# Reading a nanobody interface, mutation by mutation

The surface in question is a greasy helical face, rich in leucine and phenylalanine and marked by an exposed tryptophan, with charged residues around its edge and a loop alongside. It belongs to a bacterial YhgA-like domain-containing protein, a putative transposase. The binder is a nanobody. Structures and changes in binding alike come from a structure prediction model; nothing here is measured in the lab.

Target: MNNNPKTHDALFKWLITSFTEEFFAHYFPEIEIGQYRFIDKEFISKYEALKESLKGDLFLVMEIEIDGQLRETVIQIEHQSQKEDMSKRVFKYACYAWLLKEKPVWSIVIYTDETVWRKQMPDSFWFGFDRVHKKQHYYFDVIKVKAEKKC

Starting nanobody: QVQLVESGGGLVQAGDSLRLSCAASGRTSSSPLMGWFRQALGKEREFVAVINTRRDSKYYTDSVKGRFTISRDNAKNTVYLQMNSLKPEDTAVYYCARPKKYLLFPFLLGDENFYWGQGTQVTVSS

Here is the predicted structure of the unmutated complex.
Amino acid sequence: MNNNPKTHDALFKWLITSFTEEFFAHYFPEIEIGQYRFIDKEFISKYEALKESLKGDLFLVMEIEIDGQLRETVIQIEHQSQKEDMSKRVFKYACYAWLLKEKPVWSIVIYTDETVWRKQMPDSFWFGFDRVHKKQHYYFDVIKVKAEKKC
Amino acid sequence: QVQLVESGGGLVQAGDSLRLSCAASGRTSSSPLMGWFRQALGKEREFVAVINTRRDSKYYTDSVKGRFTISRDNAKNTVYLQMNSLKPEDTAVYYCARPKKYLLFPFLLGDENFYWGQGTQVTVSS
Repeated sequence: MNNNPKTHDALFKWLITSFTEEFFAHYFPEIEIGQYRFIDKEFISKYEALKESLKGDLFLVMEIEIDGQLRETVIQIEHQSQKEDMSKRVFKYACYAWLLKEKPVWSIVIYTDETVWRKQMPDSFWFGFDRVHKKQHYYFDVIKVKAEKKC
Repeated sequence: QVQLVESGGGLVQAGDSLRLSCAASGRTSSSPLMGWFRQALGKEREFVAVINTRRDSKYYTDSVKGRFTISRDNAKNTVYLQMNSLKPEDTAVYYCARPKKYLLFPFLLGDENFYWGQGTQVTVSS
């Protein structure tokens, strides 16, 4: 893929914001969603030092049905054009999102790389000690956009 | 199968305007996206503009913002690219493209995911 990461990040953001409801209906059809708003400006205003590193990330507040009730959740959506482990980055920015909104955070990583994955990319970040403490795990969803089966 | 035919290219002088057309025929793609790309001699094909026909939403590469306008005539199943204030740097073969199937991220994927027209040459001289 001939990639200018900044151009791809901007186009990725436009696609998600242009197709928000369709995106969730396609990849998460079991989830009922309500109203939503993008909070990227608020996020950058609070954490201005992160502005350059967050160009490919989207943050929104969305109502999601949980146990029969609509609840506000922060959605973090990250784009990656290469086969790279995103787990630490995802956890880091989920923490910033939590500090900003104090709402549950749902993180989704979207890979647009063209490689065939023989193993699933990581879908969690963890730390802890095997023999001393409970391990801390943050799970997130991973979507690979390119079809892996060739016709 | 979808067929795409571009027209409207030509030789113009810097500052002129030109309107490209892309007529689509054949089976209807499930994707609401149609876009324009261009390829200058010796360079890789690059994204120019895209329109989401389900929502009145458009996106342009930075180098053409304010000069180019993408639009659609639903009755004619045709997408247009109005190119104003043309510069020699706009010289290229212009291709229209349509995703082969409903993909949310088609313009971030390789060329094999699109139907392509044969292209129309635009040459801008000083």

Numbering simply counts along each chain, not by an antibody scheme. In the starting model, the nanobody's CDR1 and CDR2 cover the target's Trp14 and Phe19, with Arg54 paired to the target's Glu22. Its long CDR3 covers Leu11, Phe12, Leu15 and Phe23 and reaches the loop around Val145 and Lys146. Each mutant is compared with the reference, the best design so far.

## 1. Val50Leu/Asn52Phe/Leu108Ser

In CDR2, Val50 lies against the target's Trp14, and Asn52 touches Trp14 and Phe19. In CDR3, Leu108 sits among His8, Leu11, Phe12 and Leu15. What is Val50Leu/Asn52Phe/Leu108Ser likely to do to binding?

Prediction: likely diminish it, by a large margin. The reference stays. The model cannot place this mutant with confidence, so there are no new contacts to read. Small, polar Ser108 probably suits that greasy patch poorly, though the three mutations are not separated.

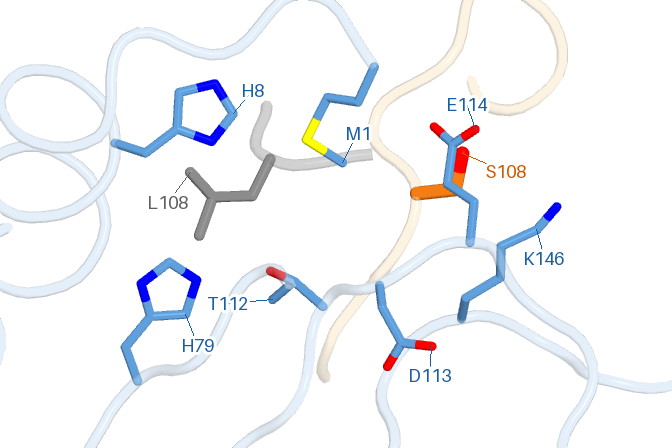
Close-up of Leu108Ser laid onto the earlier design's pose, with target residues including His8 and Thr112; old side chain gray, new one orange, target residues blue. The close-ups each come from a single predicted structure, whose polar contacts are dashed; the text follows the consensus of the predictions, so the two can differ.

## 2. Val50Asn/Phe105Pro

Val50 again faces the target's Trp14. Phe105, in CDR3, is buried among Phe12, Leu15, Ile16, Phe23, Ile110 and Val145. Is the Val50Asn/Phe105Pro mutant worse at binding the target than the reference?

Prediction: yes, far worse, and the reference is kept. No reliable pose emerges. A likely reason is that proline lacks the aromatic ring that filled this hydrophobic site, but Val50Asn may contribute too.

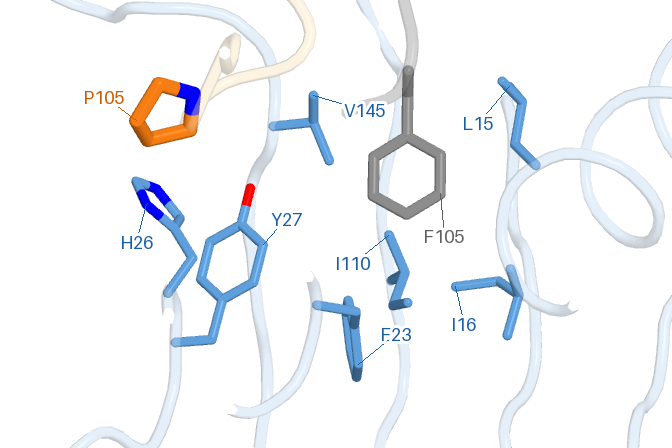
Close-up of Phe105Pro laid onto the earlier design's pose, with target residues including Leu15, Phe23 and Val145.

## 3. Leu104Gln/Leu108Phe

Both positions are in CDR3. Leu104 touches the target's Glu22, Phe23, His26 and Tyr27; Leu108 contacts His8, Leu11, Phe12 and Leu15. Where does the Leu104Gln/Leu108Phe mutant land relative to the reference?

Prediction: below it, so the reference does not change. The modelled interface is too uncertain to list contacts. Polar Gln104 is perhaps the clearer mismatch, since Phe108 is still hydrophobic, but the pair is only tested together.

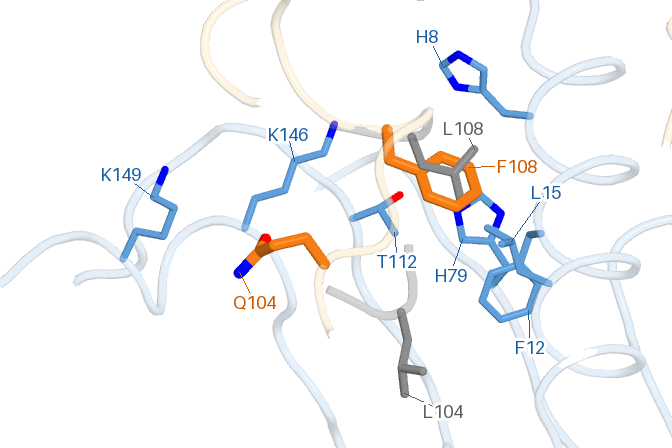
Close-up of Leu108Phe and Leu104Gln, with target residues including His8, Phe12 and Leu15.

## 4. Tyr59Ser/Leu108Ile

Tyr59, in CDR2, lies over the target's Ala10, Leu11 and Trp14. Leu108 holds the same greasy CDR3 contacts as before. Is Tyr59Ser/Leu108Ile harmful or helpful to the complex with the target?

Prediction: harmful, and the mutant is set aside. Again the model commits to no pose. Serine removes a whole aromatic ring from beside Trp14, which probably matters more than the leucine-to-isoleucine swap.

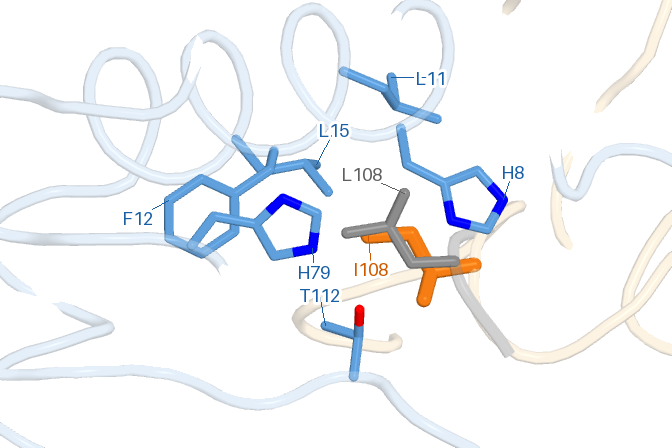
Close-up of Leu108Ile, with target residues including His8, Leu11, Phe12 and Leu15.

## 5. Asn52His/Tyr102Ile

Asn52 touches the target's Trp14 and Phe19, and Tyr102, in CDR3, touches Phe19. Would the Asn52His/Tyr102Ile mutant be a stronger or a weaker candidate for binding the target?

Prediction: neither; it seems about equivalent, and the reference stays. His52 keeps Phe19 but loses Trp14, and Ile102 finds no lasting partner. Arg54's salt bridge with Glu22 also disappears. The contacts don't explain why these losses come at no predicted cost.

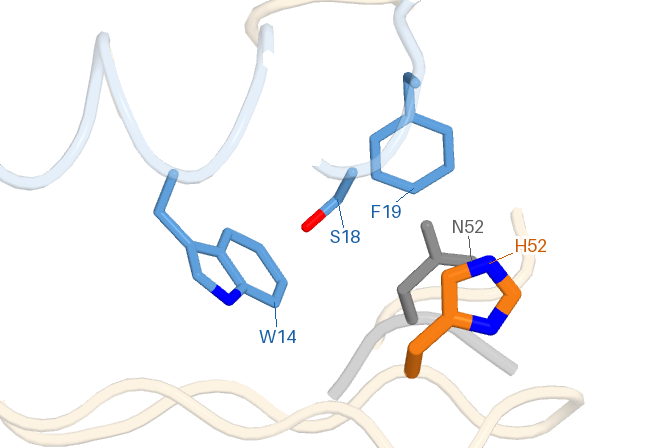
Close-up of Asn52His, with the target's Trp14, Ser18 and Phe19.

## 6. Asn52Asp/Lys58Thr

Asn52 rests on the target's Trp14 and Phe19. Lys58, also in CDR2, only grazes Trp14. How does Asn52Asp/Lys58Thr rate for affinity: positive, negative or null?

Prediction: positive, most likely. This mutant becomes the reference. Asp52 keeps Phe19 but not Trp14, while the backbone of Thr58 forms a hydrogen bond to Trp14. That bond may help, but the two mutations are not tested apart.

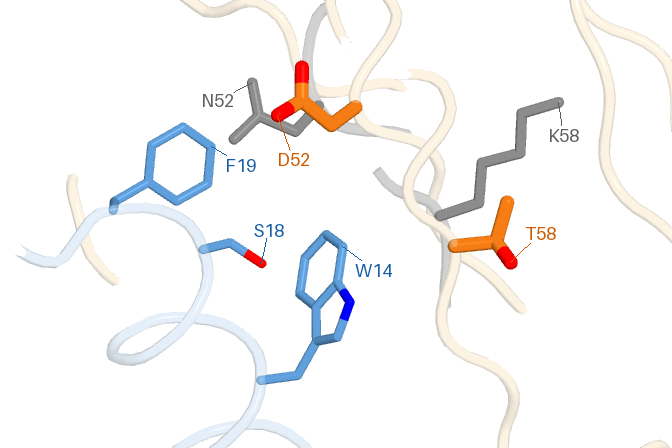
Close-up of Asn52Asp and Lys58Thr, with the target's Trp14, Ser18 and Phe19.

## 7. Tyr59Phe/Gly110Tyr

Tyr59 covers the target's Ala10, Leu11 and Trp14. Gly110, in CDR3, comes only marginally close to Glu114. What is Tyr59Phe/Gly110Tyr likely to do to binding?

Prediction: likely enhance it, and both mutations are carried forward. Phe59 keeps all three of the old contacts, and Tyr110 now lies against Glu114. The added side chain at 110 plausibly helps by covering more of the target, though Phe59 could share the credit.

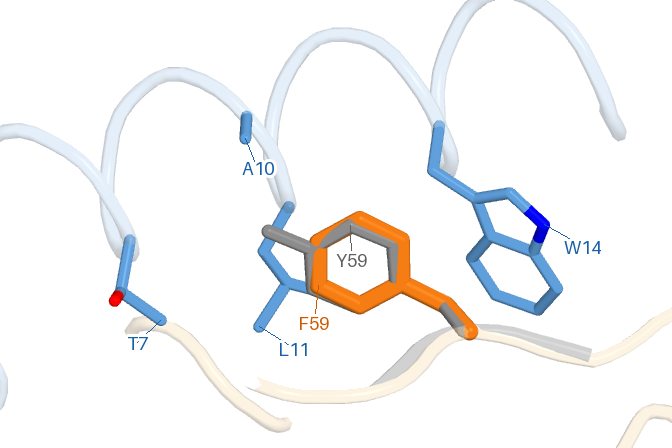
Close-up of Tyr59Phe, with the target's Thr7, Ala10, Leu11 and Trp14.

## 8. Arg55Ser/Phe59Tyr/Glu112Thr

In CDR2, Arg55's side chain hydrogen-bonds to the backbone of the target's Ser18, and Phe59 covers Ala10, Leu11 and Trp14. In CDR3, Glu112 has only faint contact with Glu148 and Lys149. Is the Arg55Ser/Phe59Tyr/Glu112Thr mutant worse at binding the target than the reference?

Prediction: yes, much worse, so the reference holds. The model offers no dependable pose. Tyr59 served in the starting design, so it is an unlikely sole cause; the lost charges at 55 and 112 may matter.

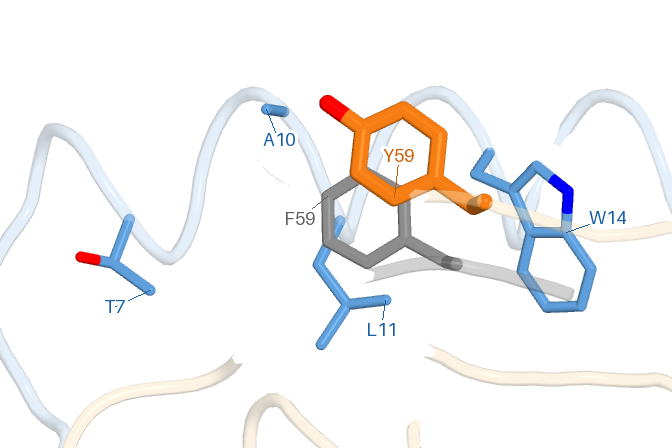
Close-up of Phe59Tyr, with the target's Thr7, Ala10, Leu11 and Trp14.

## 9. Phe59Gln/Phe105Ser/Glu112Gln

Phe59 lies over the target's Ala10, Leu11 and Trp14, Phe105 fills the greasy site around Phe12, Phe23 and Val145, and Glu112 is peripheral. Where does the Phe59Gln/Phe105Ser/Glu112Gln mutant land relative to the reference?

Prediction: far below it, and none of the mutations is kept. The binder's placement is unresolved. Replacing two aromatic rings with polar side chains on a hydrophobic surface is the probable reason.

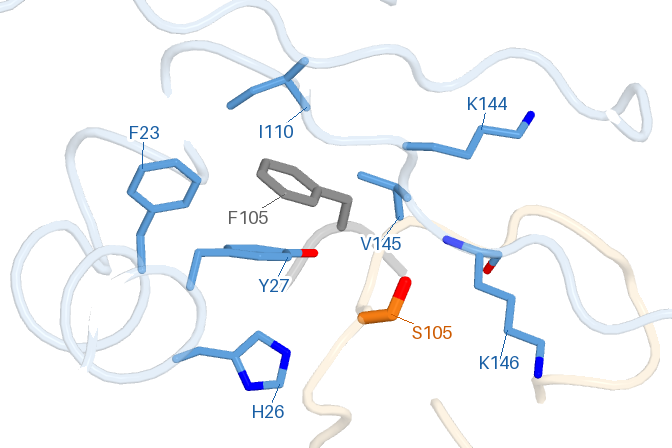
Close-up of Phe105Ser laid onto the earlier design's pose, with target residues including Phe23, Tyr27 and Val145.

## 10. Pro106Leu/Leu109Phe/Asp111Glu

All three positions are in CDR3. Pro106 is just within reach of the target's Leu15, Leu109 touches Val145, and Asp111 touches Met1. Is Pro106Leu/Leu109Phe/Asp111Glu harmful or helpful to the complex with the target?

Prediction: helpful, and this mutant is the new reference. The pose shifts. Leu106 now meets Phe12, Leu15, Ile16, Phe23 and Tyr27; Phe109 meets His8, Leu11, Phe12 and Thr112; Glu111 stays on Met1. Leu104 gives up several contacts. More hydrophobic cover over the helices is the likely gain.

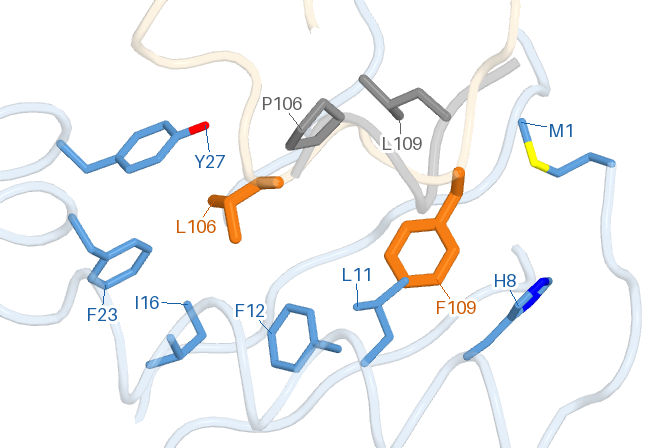
Close-up of Leu109Phe and Pro106Leu, with target residues including Leu11, Phe12, Ile16 and Phe23.

## 11. Pro32Ser/Phe107His/Asn113Asp

Pro32, in CDR1, touches the target's Phe19. In CDR3, Phe107 touches Val145 and Asn113 has no lasting contact. Would the Pro32Ser/Phe107His/Asn113Asp mutant be a stronger or a weaker candidate for binding the target?

Prediction: neither; it seems roughly equivalent, so the reference remains. Asp113 gains a salt bridge with Lys146, and His107 stays on Val145, adding a hydrogen bond to its backbone. But Ser32 nearly loses Phe19, and Arg54 loses its salt bridge with Glu22. Gains and losses may offset each other.

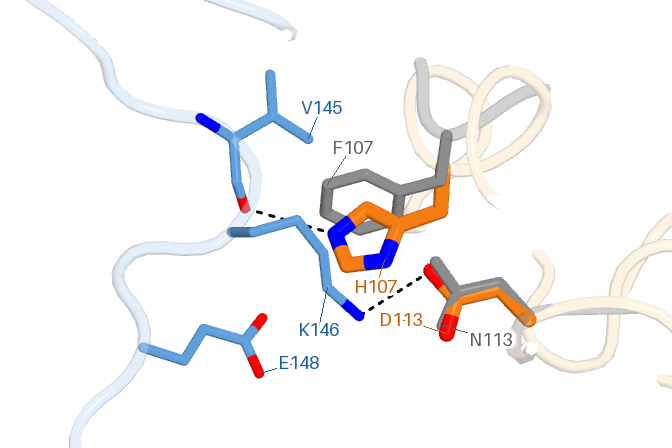
Close-up of Phe107His and Asn113Asp, with the target's Val145, Lys146 and Glu148.

## 12. Phe107His/Asn113Asp/Phe114Gln

Phe107 touches the target's Val145, Asn113 touches nothing steadily, and Phe114, at the end of CDR3, skims Met1. How does Phe107His/Asn113Asp/Phe114Gln rate for affinity: positive, negative or null?

Prediction: positive, most likely, and the mutant becomes the reference. His107 keeps Val145, Asp113 pairs with Lys146, and Gln114 makes no lasting contact. Opposite charges at 113 and Lys146 plausibly help. This mutant differs from the previous one at both 32 and 114, so the source of the difference is unresolved.

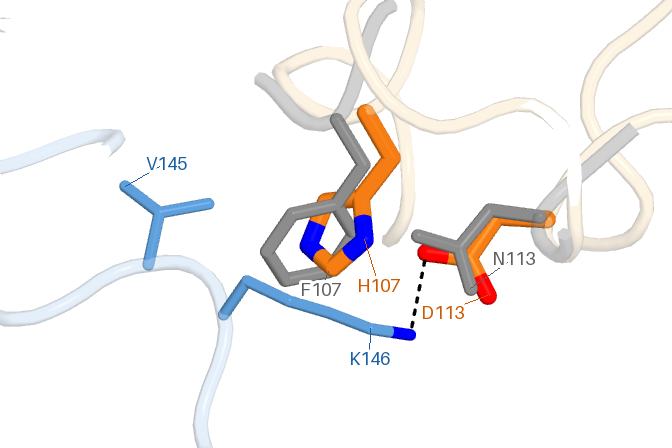
Close-up of Phe107His and Asn113Asp, with the target's Val145 and Lys146.

## 13. Leu33Asp/Leu103Asp/Tyr110Arg

Leu33, in CDR1, touches the target's Trp14 and Phe19. In CDR3, Leu103 touches His26, while Tyr110 lies against Thr112, Glu114, Val145 and Lys146, its side chain hydrogen-bonding to Thr112's backbone. What is Leu33Asp/Leu103Asp/Tyr110Arg likely to do to binding?

Prediction: likely diminish it, severely; the reference stands. No trustworthy pose results. Charge replaces hydrophobic or aromatic character at all three positions, a probable reason for the drop.

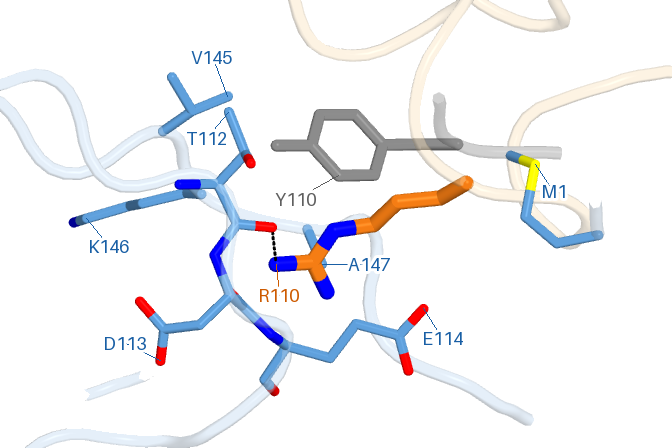
Close-up of Tyr110Arg, with target residues including Thr112, Glu114, Val145 and Lys146.

## 14. Ser57Gly/Tyr110Lys

Ser57, in CDR2, hydrogen-bonds to the target's Trp14; Tyr110 holds the loop contacts just described. Is the Ser57Gly/Tyr110Lys mutant worse at binding the target than the reference?

Prediction: yes, it is worse, and the reference is unchanged. Gly57 retains only a trace of contact with Trp14. Lys110 hydrogen-bonds to the backbone of the target's Asp113 but sits near Lys144, a like charge. That repulsion, with the lost aromatic ring, may explain the drop.

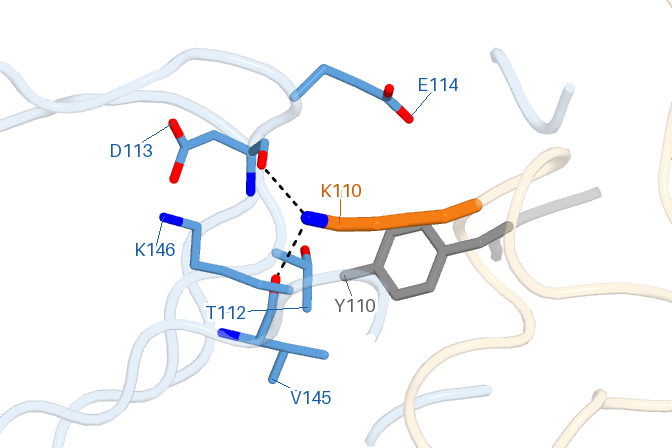
Close-up of Tyr110Lys, with the target's Thr112, Asp113, Glu114, Val145 and Lys146.

## 15. Leu33Ile/Asp52Ser/Arg55Lys

Leu33 touches the target's Trp14 and Phe19, Asp52 touches Trp14, and Arg55 now has no steady partner. Where does the Leu33Ile/Asp52Ser/Arg55Lys mutant land relative to the reference?

Prediction: below it, so nothing is carried forward. Ile33 and Ser52 keep their predecessors' contacts, and Lys55 gains Ser18. Arg54, however, loses its hydrogen bond to Ser18's backbone. The contacts explain the decline only weakly.

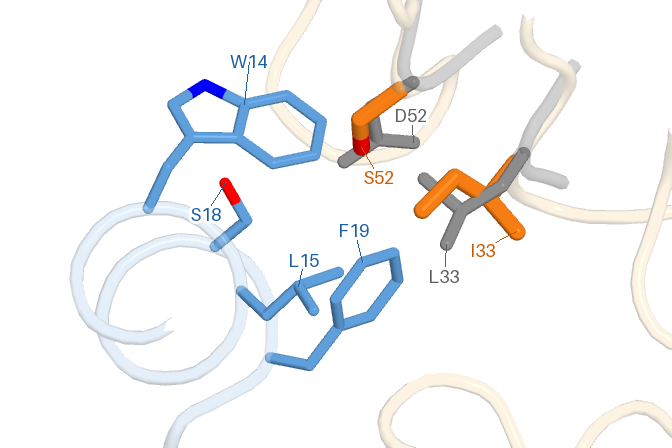
Close-up of Leu33Ile and Asp52Ser, with the target's Trp14, Leu15, Ser18 and Phe19.

## 16. Pro32Met/Tyr102His/His107Val

Pro32 touches the target's Phe19, Tyr102 lies against Glu22 and hydrogen-bonds to it, and His107 touches Val145. Is Pro32Met/Tyr102His/His107Val harmful or helpful to the complex with the target?

Prediction: harmful, and the reference stays. Met32 keeps Phe19, but His102 and Val107 have no steady contacts. Losing the hydrogen bond to Glu22 is a plausible cause; Tyr102 lacked that bond when Ile102 was tried.

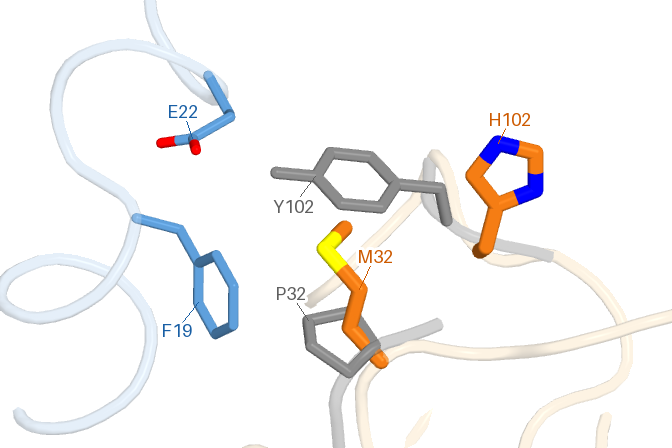
Close-up of Tyr102His and Pro32Met, with the target's Phe19 and Glu22.

## 17. Arg54Lys/Phe59Tyr/Asp113Phe

Arg54 forms a salt bridge with the target's Glu22, touches Phe19 and hydrogen-bonds to Ser18's backbone. Phe59 covers Ala10, Leu11 and Trp14, and Asp113 pairs with Lys146. Would the Arg54Lys/Phe59Tyr/Asp113Phe mutant be a stronger or a weaker candidate for binding the target?

Prediction: weaker, it seems, and by a wide margin; the reference is retained. No firm pose is found. Phe113 cannot form the salt bridge with Lys146, one likely loss among three untested individually.

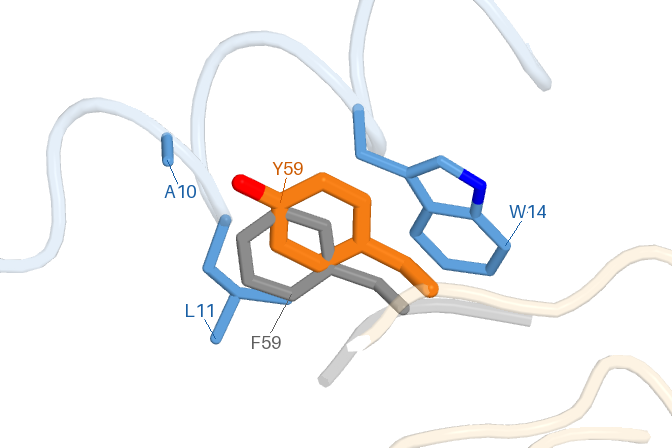
Close-up of Phe59Tyr, with the target's Ala10, Leu11 and Trp14.

## The best design

The overall best is the Phe107His/Asn113Asp/Phe114Gln mutant, which also carries Asn52Asp/Lys58Thr, Tyr59Phe/Gly110Tyr and Pro106Leu/Leu109Phe/Asp111Glu. It is predicted to bind far better than the starting nanobody, through an interface modelled with confidence.

Final nanobody: QVQLVESGGGLVQAGDSLRLSCAASGRTSSSPLMGWFRQALGKEREFVAVIDTRRDSTFYTDSVKGRFTISRDNAKNTVYLQMNSLKPEDTAVYYCARPKKYLLFLHLFYEEDQYWGQGTQVTVSS

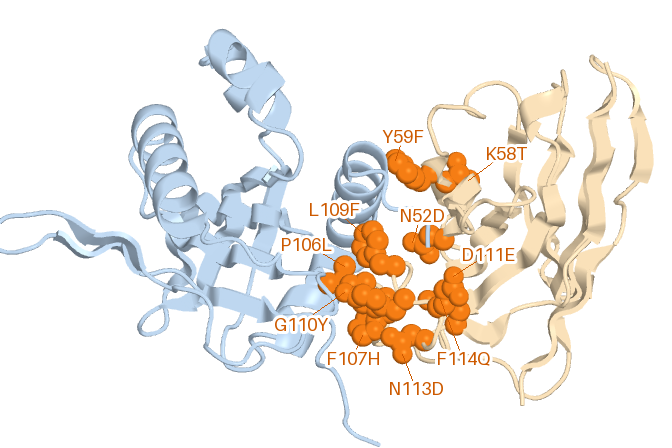
The whole final complex, target pale blue and binder pale orange, with the side chains that differ from the start as orange spheres.

## What this target wants from a binder

The predictions favor hydrophobic cover over the helices. In the binder's CDR3, that means Phe105, Leu106, Leu108 and Phe109. Mutants with proline or serine at 105 fall far behind, and serine, phenylalanine and isoleucine at 108 all appear in weaker mutants, though always with other changes.

Around the target's Trp14, the predictions favor Leu33, Val50 and an aromatic residue at 59. Phe59 is in the best design and Tyr59 served in the first; serine and glutamine there accompany losses. Ser57 and the backbone of Thr58 add hydrogen bonds to Trp14. Asp52 arrives with a gain, but its own role is unproven.

At the edges, charge and polarity should match. Arg54 and Tyr102 suit the target's Glu22, and Glu112 and Asp113 suit Lys146. Tyr110 fits the neighboring loop, where lysine and arginine both appear in weaker mutants. Position 107 looks more forgiving, since histidine can replace phenylalanine in an improved mutant.

What to avoid, on these predictions, is polar or charged side chains facing the greasy helices, and positive charge at 110, near the target's own lysines. Most mutations were tried in groups, so these are leanings to test, not rules.